Student: The target is a DUF732 domain-containing protein from Actinomycetes.

Target sequence: MVKTPPAASPSGVPSAGGPSATAGAGKGIPAKPDAATQAKYLAALAAIDPDIVNTKPDKAVDRGRDQCGSIASFPGDKRKQTDLTNQRFTSPNHPDGFGPEKAAKILDVVHTHLCPTY

Starting nanobody: QVQLVETGGGLVQPGGSLRLSCTASGFDLENFAMNWVRQAPGKGLEWLSGISGLEGTTYYADSVKGRFTISRDNAKNTLYLQMNSLQPDDTAVYFCAKSAGYYSFGILDDDADYYWGQGTQVTVSS

Tutor: Every structure and binding outcome here is a computed prediction, not a measurement.

Student: What does the nanobody mutant A100Y+L108Y do?

Tutor: Both positions lie in CDR3. A100 makes a backbone hydrogen bond to target R88, while L108 has no lasting contact. Predicted affinity is about unchanged, so the starting design stays. In a shifted pose, Y100 keeps that bond and lies against target K59, R63 and R88, and Y108 meets target P10 and V13. More contact need not bring a benefit.

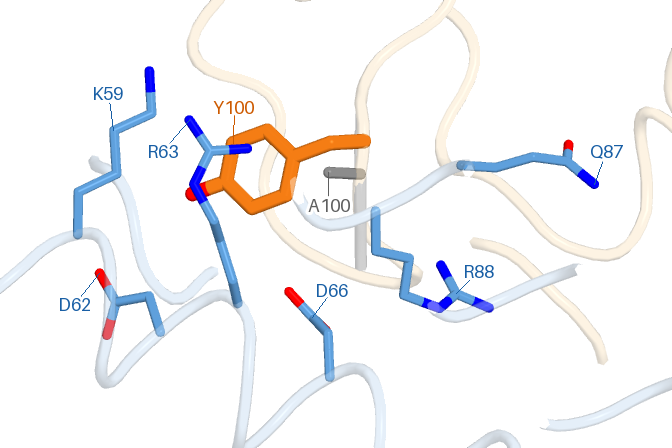
A100Y near target K59, R63 and R88, with the old side chain gray, the new one orange and target residues blue. Throughout, dashed lines are the polar contacts of just the one model drawn; the discussion ignores those that don't recur across predictions.

Student: What about N31F+Y115L?

Tutor: N31 in CDR1 touches target F74 and L84, with a backbone hydrogen bond to R88. Y115 in CDR3 bonds to the backbone of target P95. The pair is predicted to improve binding and becomes the best design so far. The pose moves, F31 keeps the same partners, and L115 meets target V2. Phenylalanine plausibly suits its hydrophobic neighbors better than asparagine, but either mutation could be responsible.

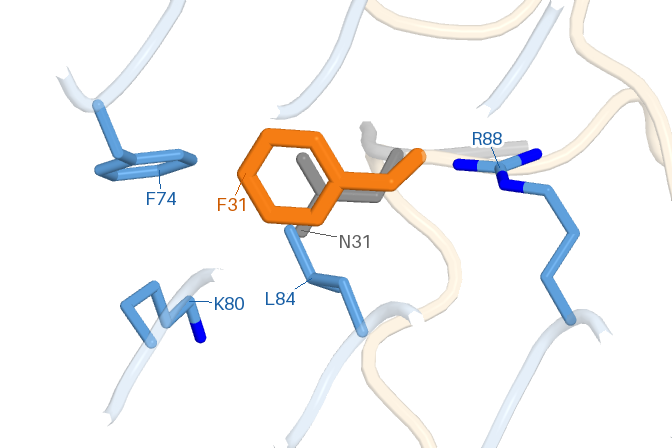
N31F beside target F74, L84 and R88.

Student: How does F32L+Y59W fare?

Tutor: F32 in CDR1 rests against target Q87 and R88, and Y59 in CDR2 against target P19. Predicted affinity falls sharply. The mutant cannot be placed reliably on the target, so there are no contacts to explain the loss or divide the blame.

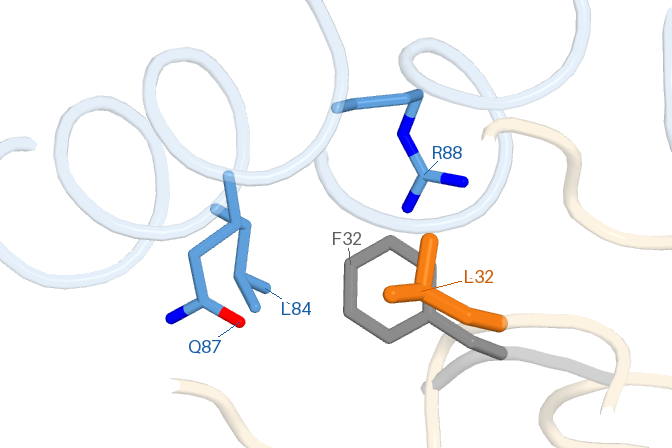
F32L beside target L84, Q87 and R88.

Student: And Y103D+L115Y?

Tutor: Y103 in CDR3 lies along target G24, A25, G26 and I29, hydrogen bonding to the G24 backbone, while L115 touches target V2. This pair is computed to be unfavorable. The pose shifts, and D103 has only a backbone hydrogen bond to target D66, while Y115 still touches target V2. Losing the ring's packing at 103 is a likely cost, though the reversion at 115 may contribute.

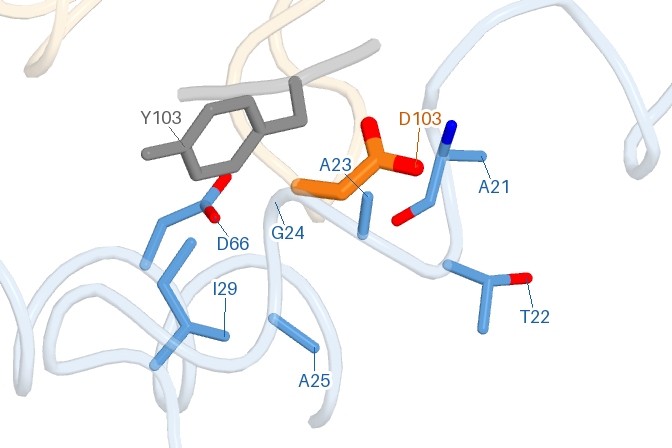
Y103D with target G24, A25, I29 and D66.

Student: What happens with F31Y?

Tutor: F31 sits against target F74 and L84, with a backbone bond to R88. The mutation is computed to be about neutral, so F31 stays. Tyrosine keeps those contacts, suggesting that its hydroxyl is tolerated but adds little.

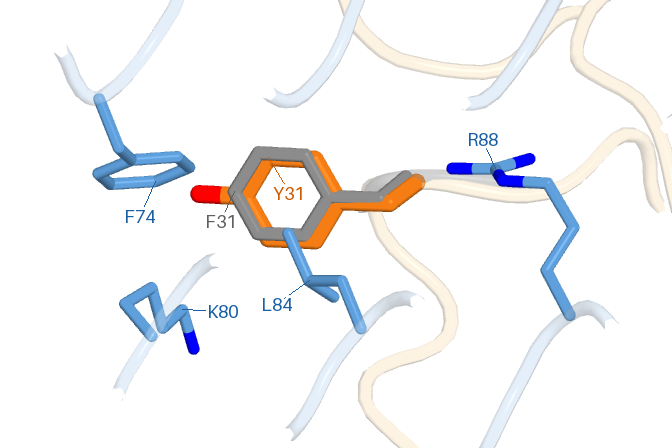
F31Y near target F74, K80 and L84.

Student: What does Y102S do?

Tutor: Y102 in CDR3 contacts target I29, D66, G69 and R88 and hydrogen bonds to S70. The mutation is predicted to impair binding. Serine bonds to target R88 and makes a backbone bond to D66, but the packing disappears and the pose changes. A short, neutral side chain probably offers too little in exchange for the ring.

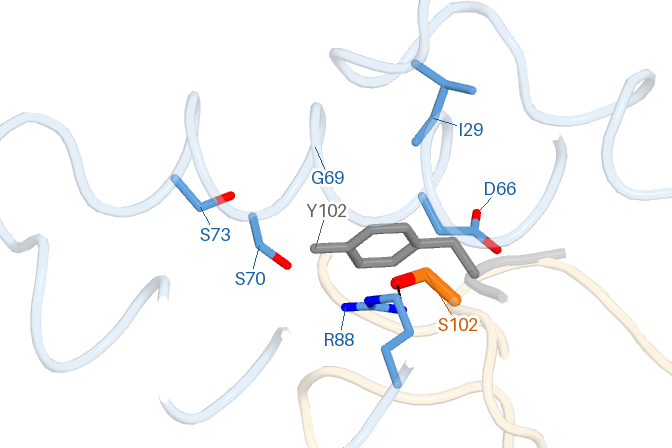
Y102S among target I29, D66, S70 and R88.

Student: How about F31W?

Tutor: Again the phenylalanine starts against target F74 and L84. Predicted affinity falls. Tryptophan keeps those partners and the backbone bond to target R88, so its contacts alone do not explain the result. The pose shifts, which may mean the larger ring fits awkwardly.

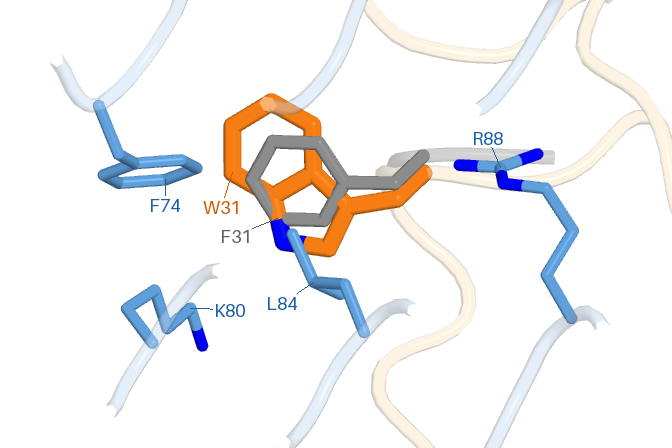
F31W with target F74, L84 and R88.

Student: What comes of A100Y+D111Y?

Tutor: A100 now touches target R63 besides its backbone bond to R88, and D111, also in CDR3, rests on target P5. Predicted affinity rises, and both mutations are kept. Y100 spreads across target K59, D62 and R63, Y111 only grazes target P5, and binder D113 gains a salt bridge to target K56. The broader packing at 100 may help, but this pair does not isolate it, and A100Y brought no gain alongside L108Y.

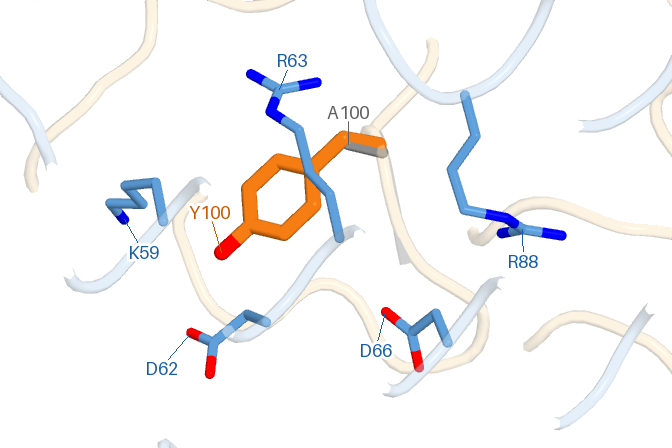
A100Y beside target K59, D62 and R63.

Student: And Y102N+F105D?

Tutor: Y102 lies against target D66 and R88 and hydrogen bonds to S70 and R88. F105 in CDR3 touches target A21. The mutant is computed to be unfavorable. In an altered pose, N102 has just a backbone bond to target D66, D105 has no stable partner, and binder W47 leaves target G17 and G18. Both mutations trade rings for small polar groups, apparently without compensation.

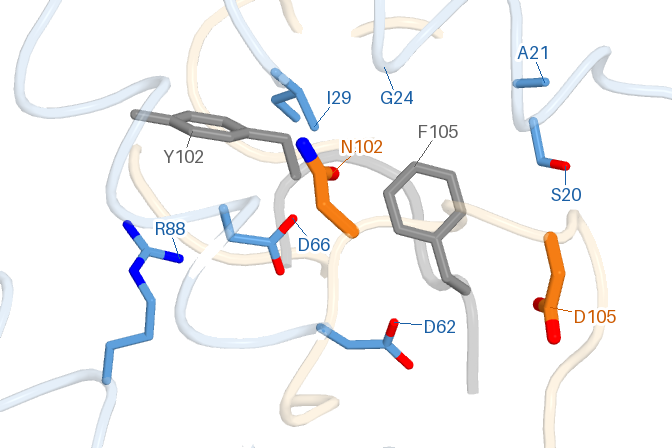
Y102N+F105D with target A21, D66 and R88.

Student: What is the effect of Y100Q?

Tutor: Y100 covers target K59, D62 and R63 and has the backbone bond to R88. Glutamine is predicted to impair binding. It hydrogen bonds to target R63 and T90 but packs only against R63, and binder D110 loses its salt bridge to target K59. The new bonds seem not to replace a broad ring lying against these side chains.

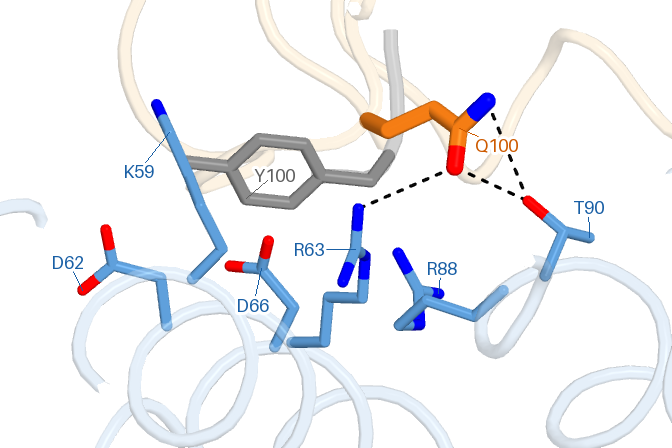
Y100Q near target K59, R63 and T90.

Student: And Y100T?

Tutor: It replaces the same ring over target K59, D62 and R63. Predicted affinity falls steeply. Threonine still touches target K59 and R63 and keeps the backbone bond, but loses D62. The pose shifts, and binder D110 again loses its salt bridge. A short, branched side chain probably cannot span this surface.

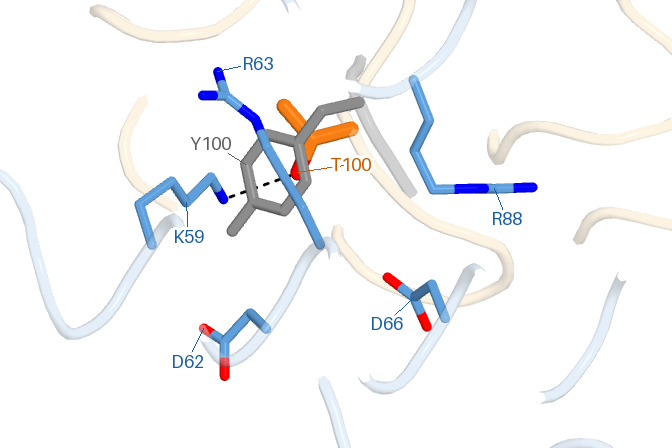
Y100T among target K59, D62, R63 and R88.

Student: What does G101R do?

Tutor: G101 in CDR3 only brushes target D66 and R88. The mutation is computed to be favorable and joins the best design so far. Arginine lies against target D62 and D66 and forms salt bridges with them. Reaching these acids, where glycine has no side chain to offer, seems to outweigh the nearby positive charge of target R65.

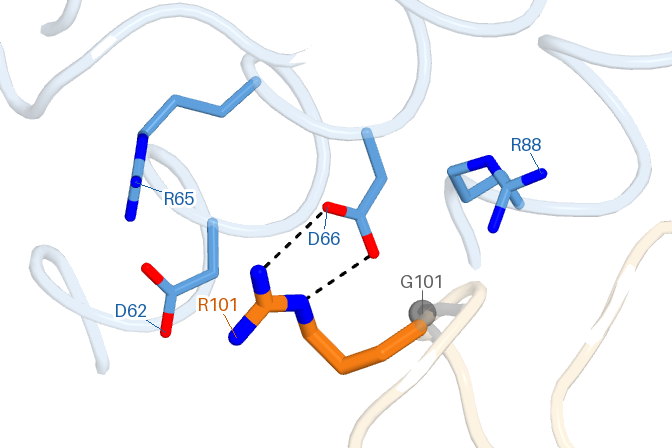
G101R beside target D62, R65 and D66.

Student: How does Y102E fare?

Tutor: Y102 now contacts target I29, D66 and R88, with a backbone bond to D66 and a hydrogen bond to S70. Predicted affinity rises, so E102 is carried forward. Glutamate keeps the backbone bond and forms a salt bridge with target R88. Unlike serine or asparagine, it offers a complementary charge, which probably repays the lost packing. Those earlier mutants lacked R101, however, so the comparison is imperfect.

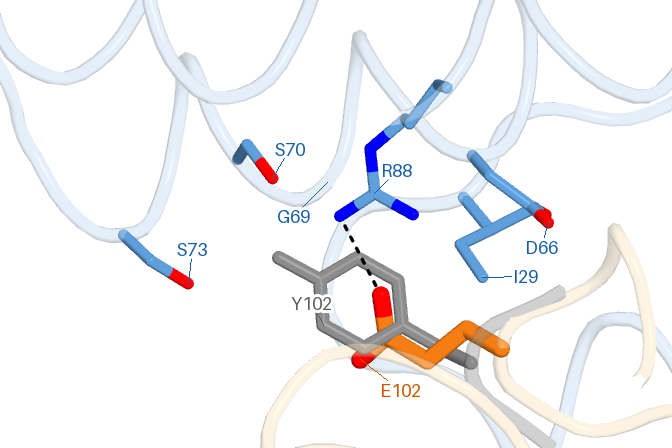
Y102E with target D66, S70 and R88.

Student: What about F27V?

Tutor: F27 in CDR1 leans on target Q87. The mutation is predicted to impair binding. Valine still touches that residue, so the contacts give no clear explanation, though a smaller side chain may cover it less well.

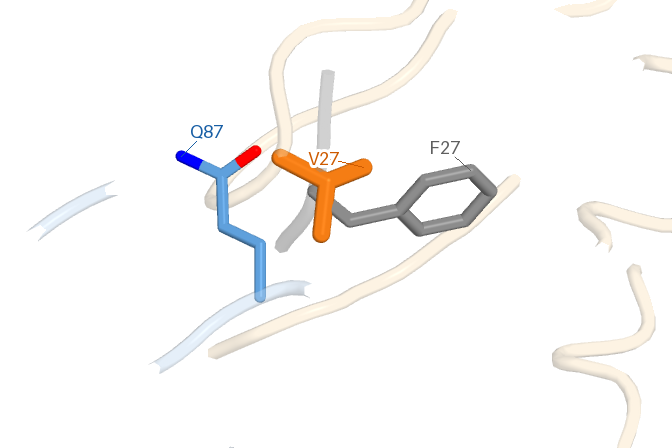
F27V beside target Q87.

Student: And F27I+Y103A?

Tutor: F27 meets target Q87, while Y103 lies along target A25, G26 and I29. The pair is computed to be strongly unfavorable. I27 hardly reaches target Q87, and A103 only skims target T22 and A25. Binder Y100 and R101 also lose packing against target R63 and D66, respectively. Shrinking both aromatic residues probably loosens the interface, although their shares cannot be separated.

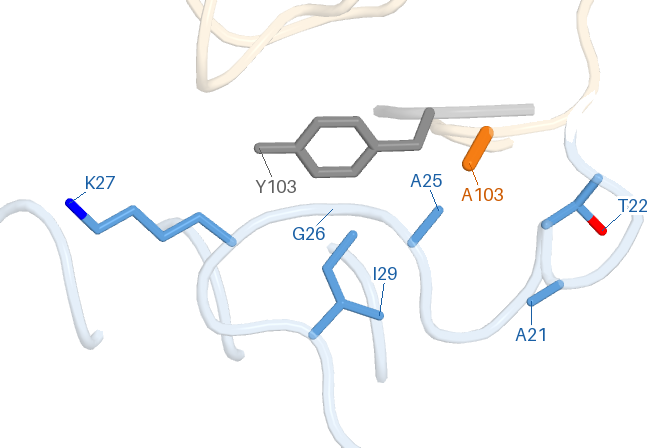
Y103A near target T22, A25, G26 and I29.

Student: What happens with S104L?

Tutor: S104 in CDR3 makes only glancing contact with target A21. Predicted affinity stays about level, and serine is retained. The pose shifts and leucine finds no consistent partner, so its added hydrophobic surface apparently goes unused.

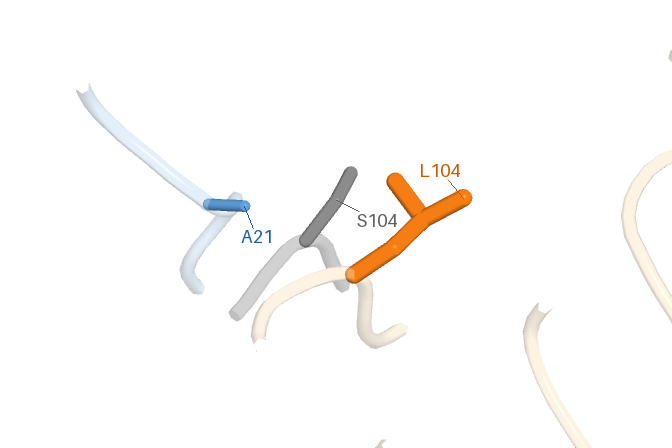
S104L beside target A21.

Student: What does Y100T do with R101 and E102 in place?

Tutor: Here Y100 covers target K59, D62 and R63 and also hydrogen bonds to D62. The mutation is predicted to impair binding severely. Threonine loses those contacts and merely grazes target D66, while binder Y111 leaves target P5 and A8. The new salt bridges next door seem unable to stand in for the tyrosine.

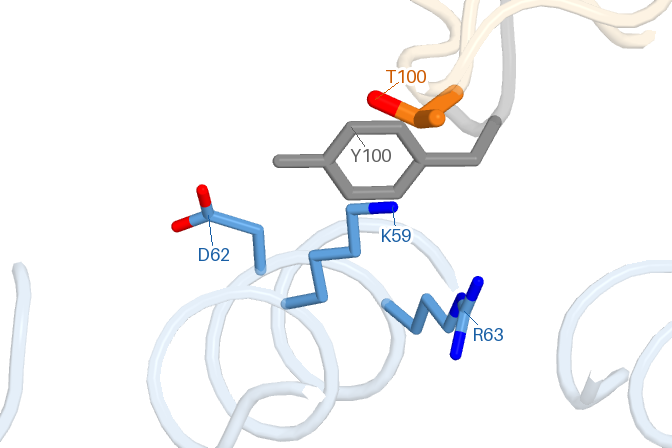
Y100T with target K59, D62 and R63.

Student: How about Y100W+R101H?

Tutor: Y100 has those same contacts, and R101 forms salt bridges with target D62 and D66. Predicted affinity falls sharply. W100 keeps target K59 and D62 but loses R63. H101 still touches the acids and hydrogen bonds to target D66, but the salt bridges vanish. The pose shifts, and binder E102 comes close to the like charge of target D66. Histidine, being mostly neutral, is probably a poor substitute for arginine, though tryptophan's bulk may also matter.

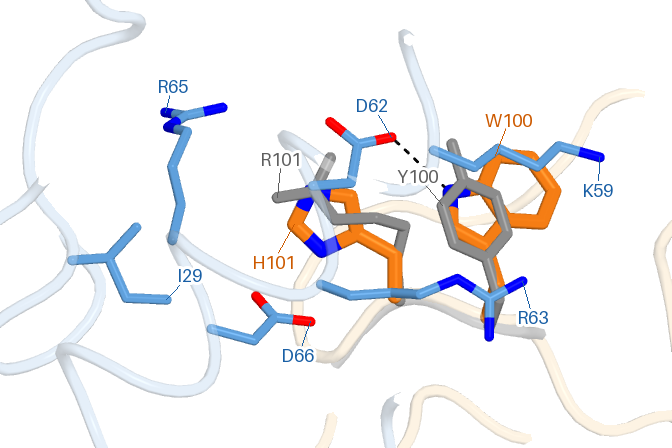
Y100W+R101H among target K59, D62, R63 and D66.

Student: Which design is best overall?

Tutor: It is the one carrying N31F+A100Y+G101R+Y102E+D111Y+Y115L. Its predicted affinity is far above that of the start, and its interface is modelled with confidence.

Final nanobody: QVQLVETGGGLVQPGGSLRLSCTASGFDLEFFAMNWVRQAPGKGLEWLSGISGLEGTTYYADSVKGRFTISRDNAKNTLYLQMNSLQPDDTAVYFCAKSYREYSFGILDDYADYLWGQGTQVTVSS

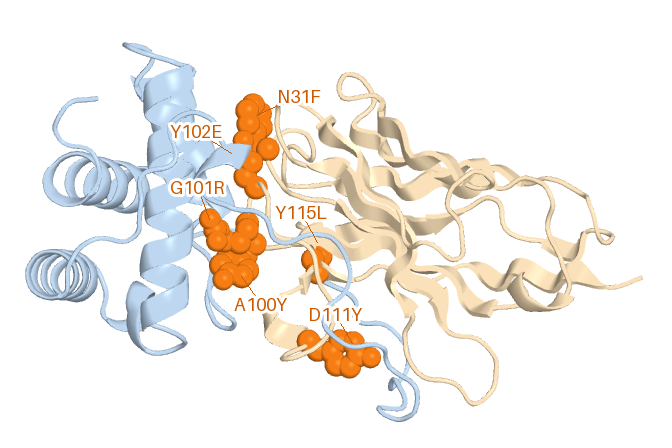
The final complex, with the target pale blue, the binder pale orange and side chains that differ from the start as orange spheres.

Student: So what does this target want from a binder?

Tutor: The predictions favor a CDR3 that combines aromatic packing with matched charges. That means tyrosine at 100 across target K59, D62 and R63, arginine at 101 against target D62 and D66, and glutamate at 102 facing target R88. Tyrosine at 103, along target A25, G26 and I29, also looks valuable, though it only changes in paired mutants.

In CDR1, they favor phenylalanine at 27 against target Q87, and phenylalanine or tyrosine at 31 against target F74 and L84. Keeping binder F32 and Y59 is prudent, since changing them together is computed to be very costly. Binder Y111 and L115 arrive with other mutations, so their own value is uncertain.

The predictions disfavor threonine or glutamine at 100, small neutral residues at 102, smaller side chains at 27 and probably 103, and tryptophan at 31. Extra bulk without a partner, as at 104, brings no predicted gain. Among these mutants, giving up a ring at 100, 102 or 103 is favorable only where a salt bridge takes its place.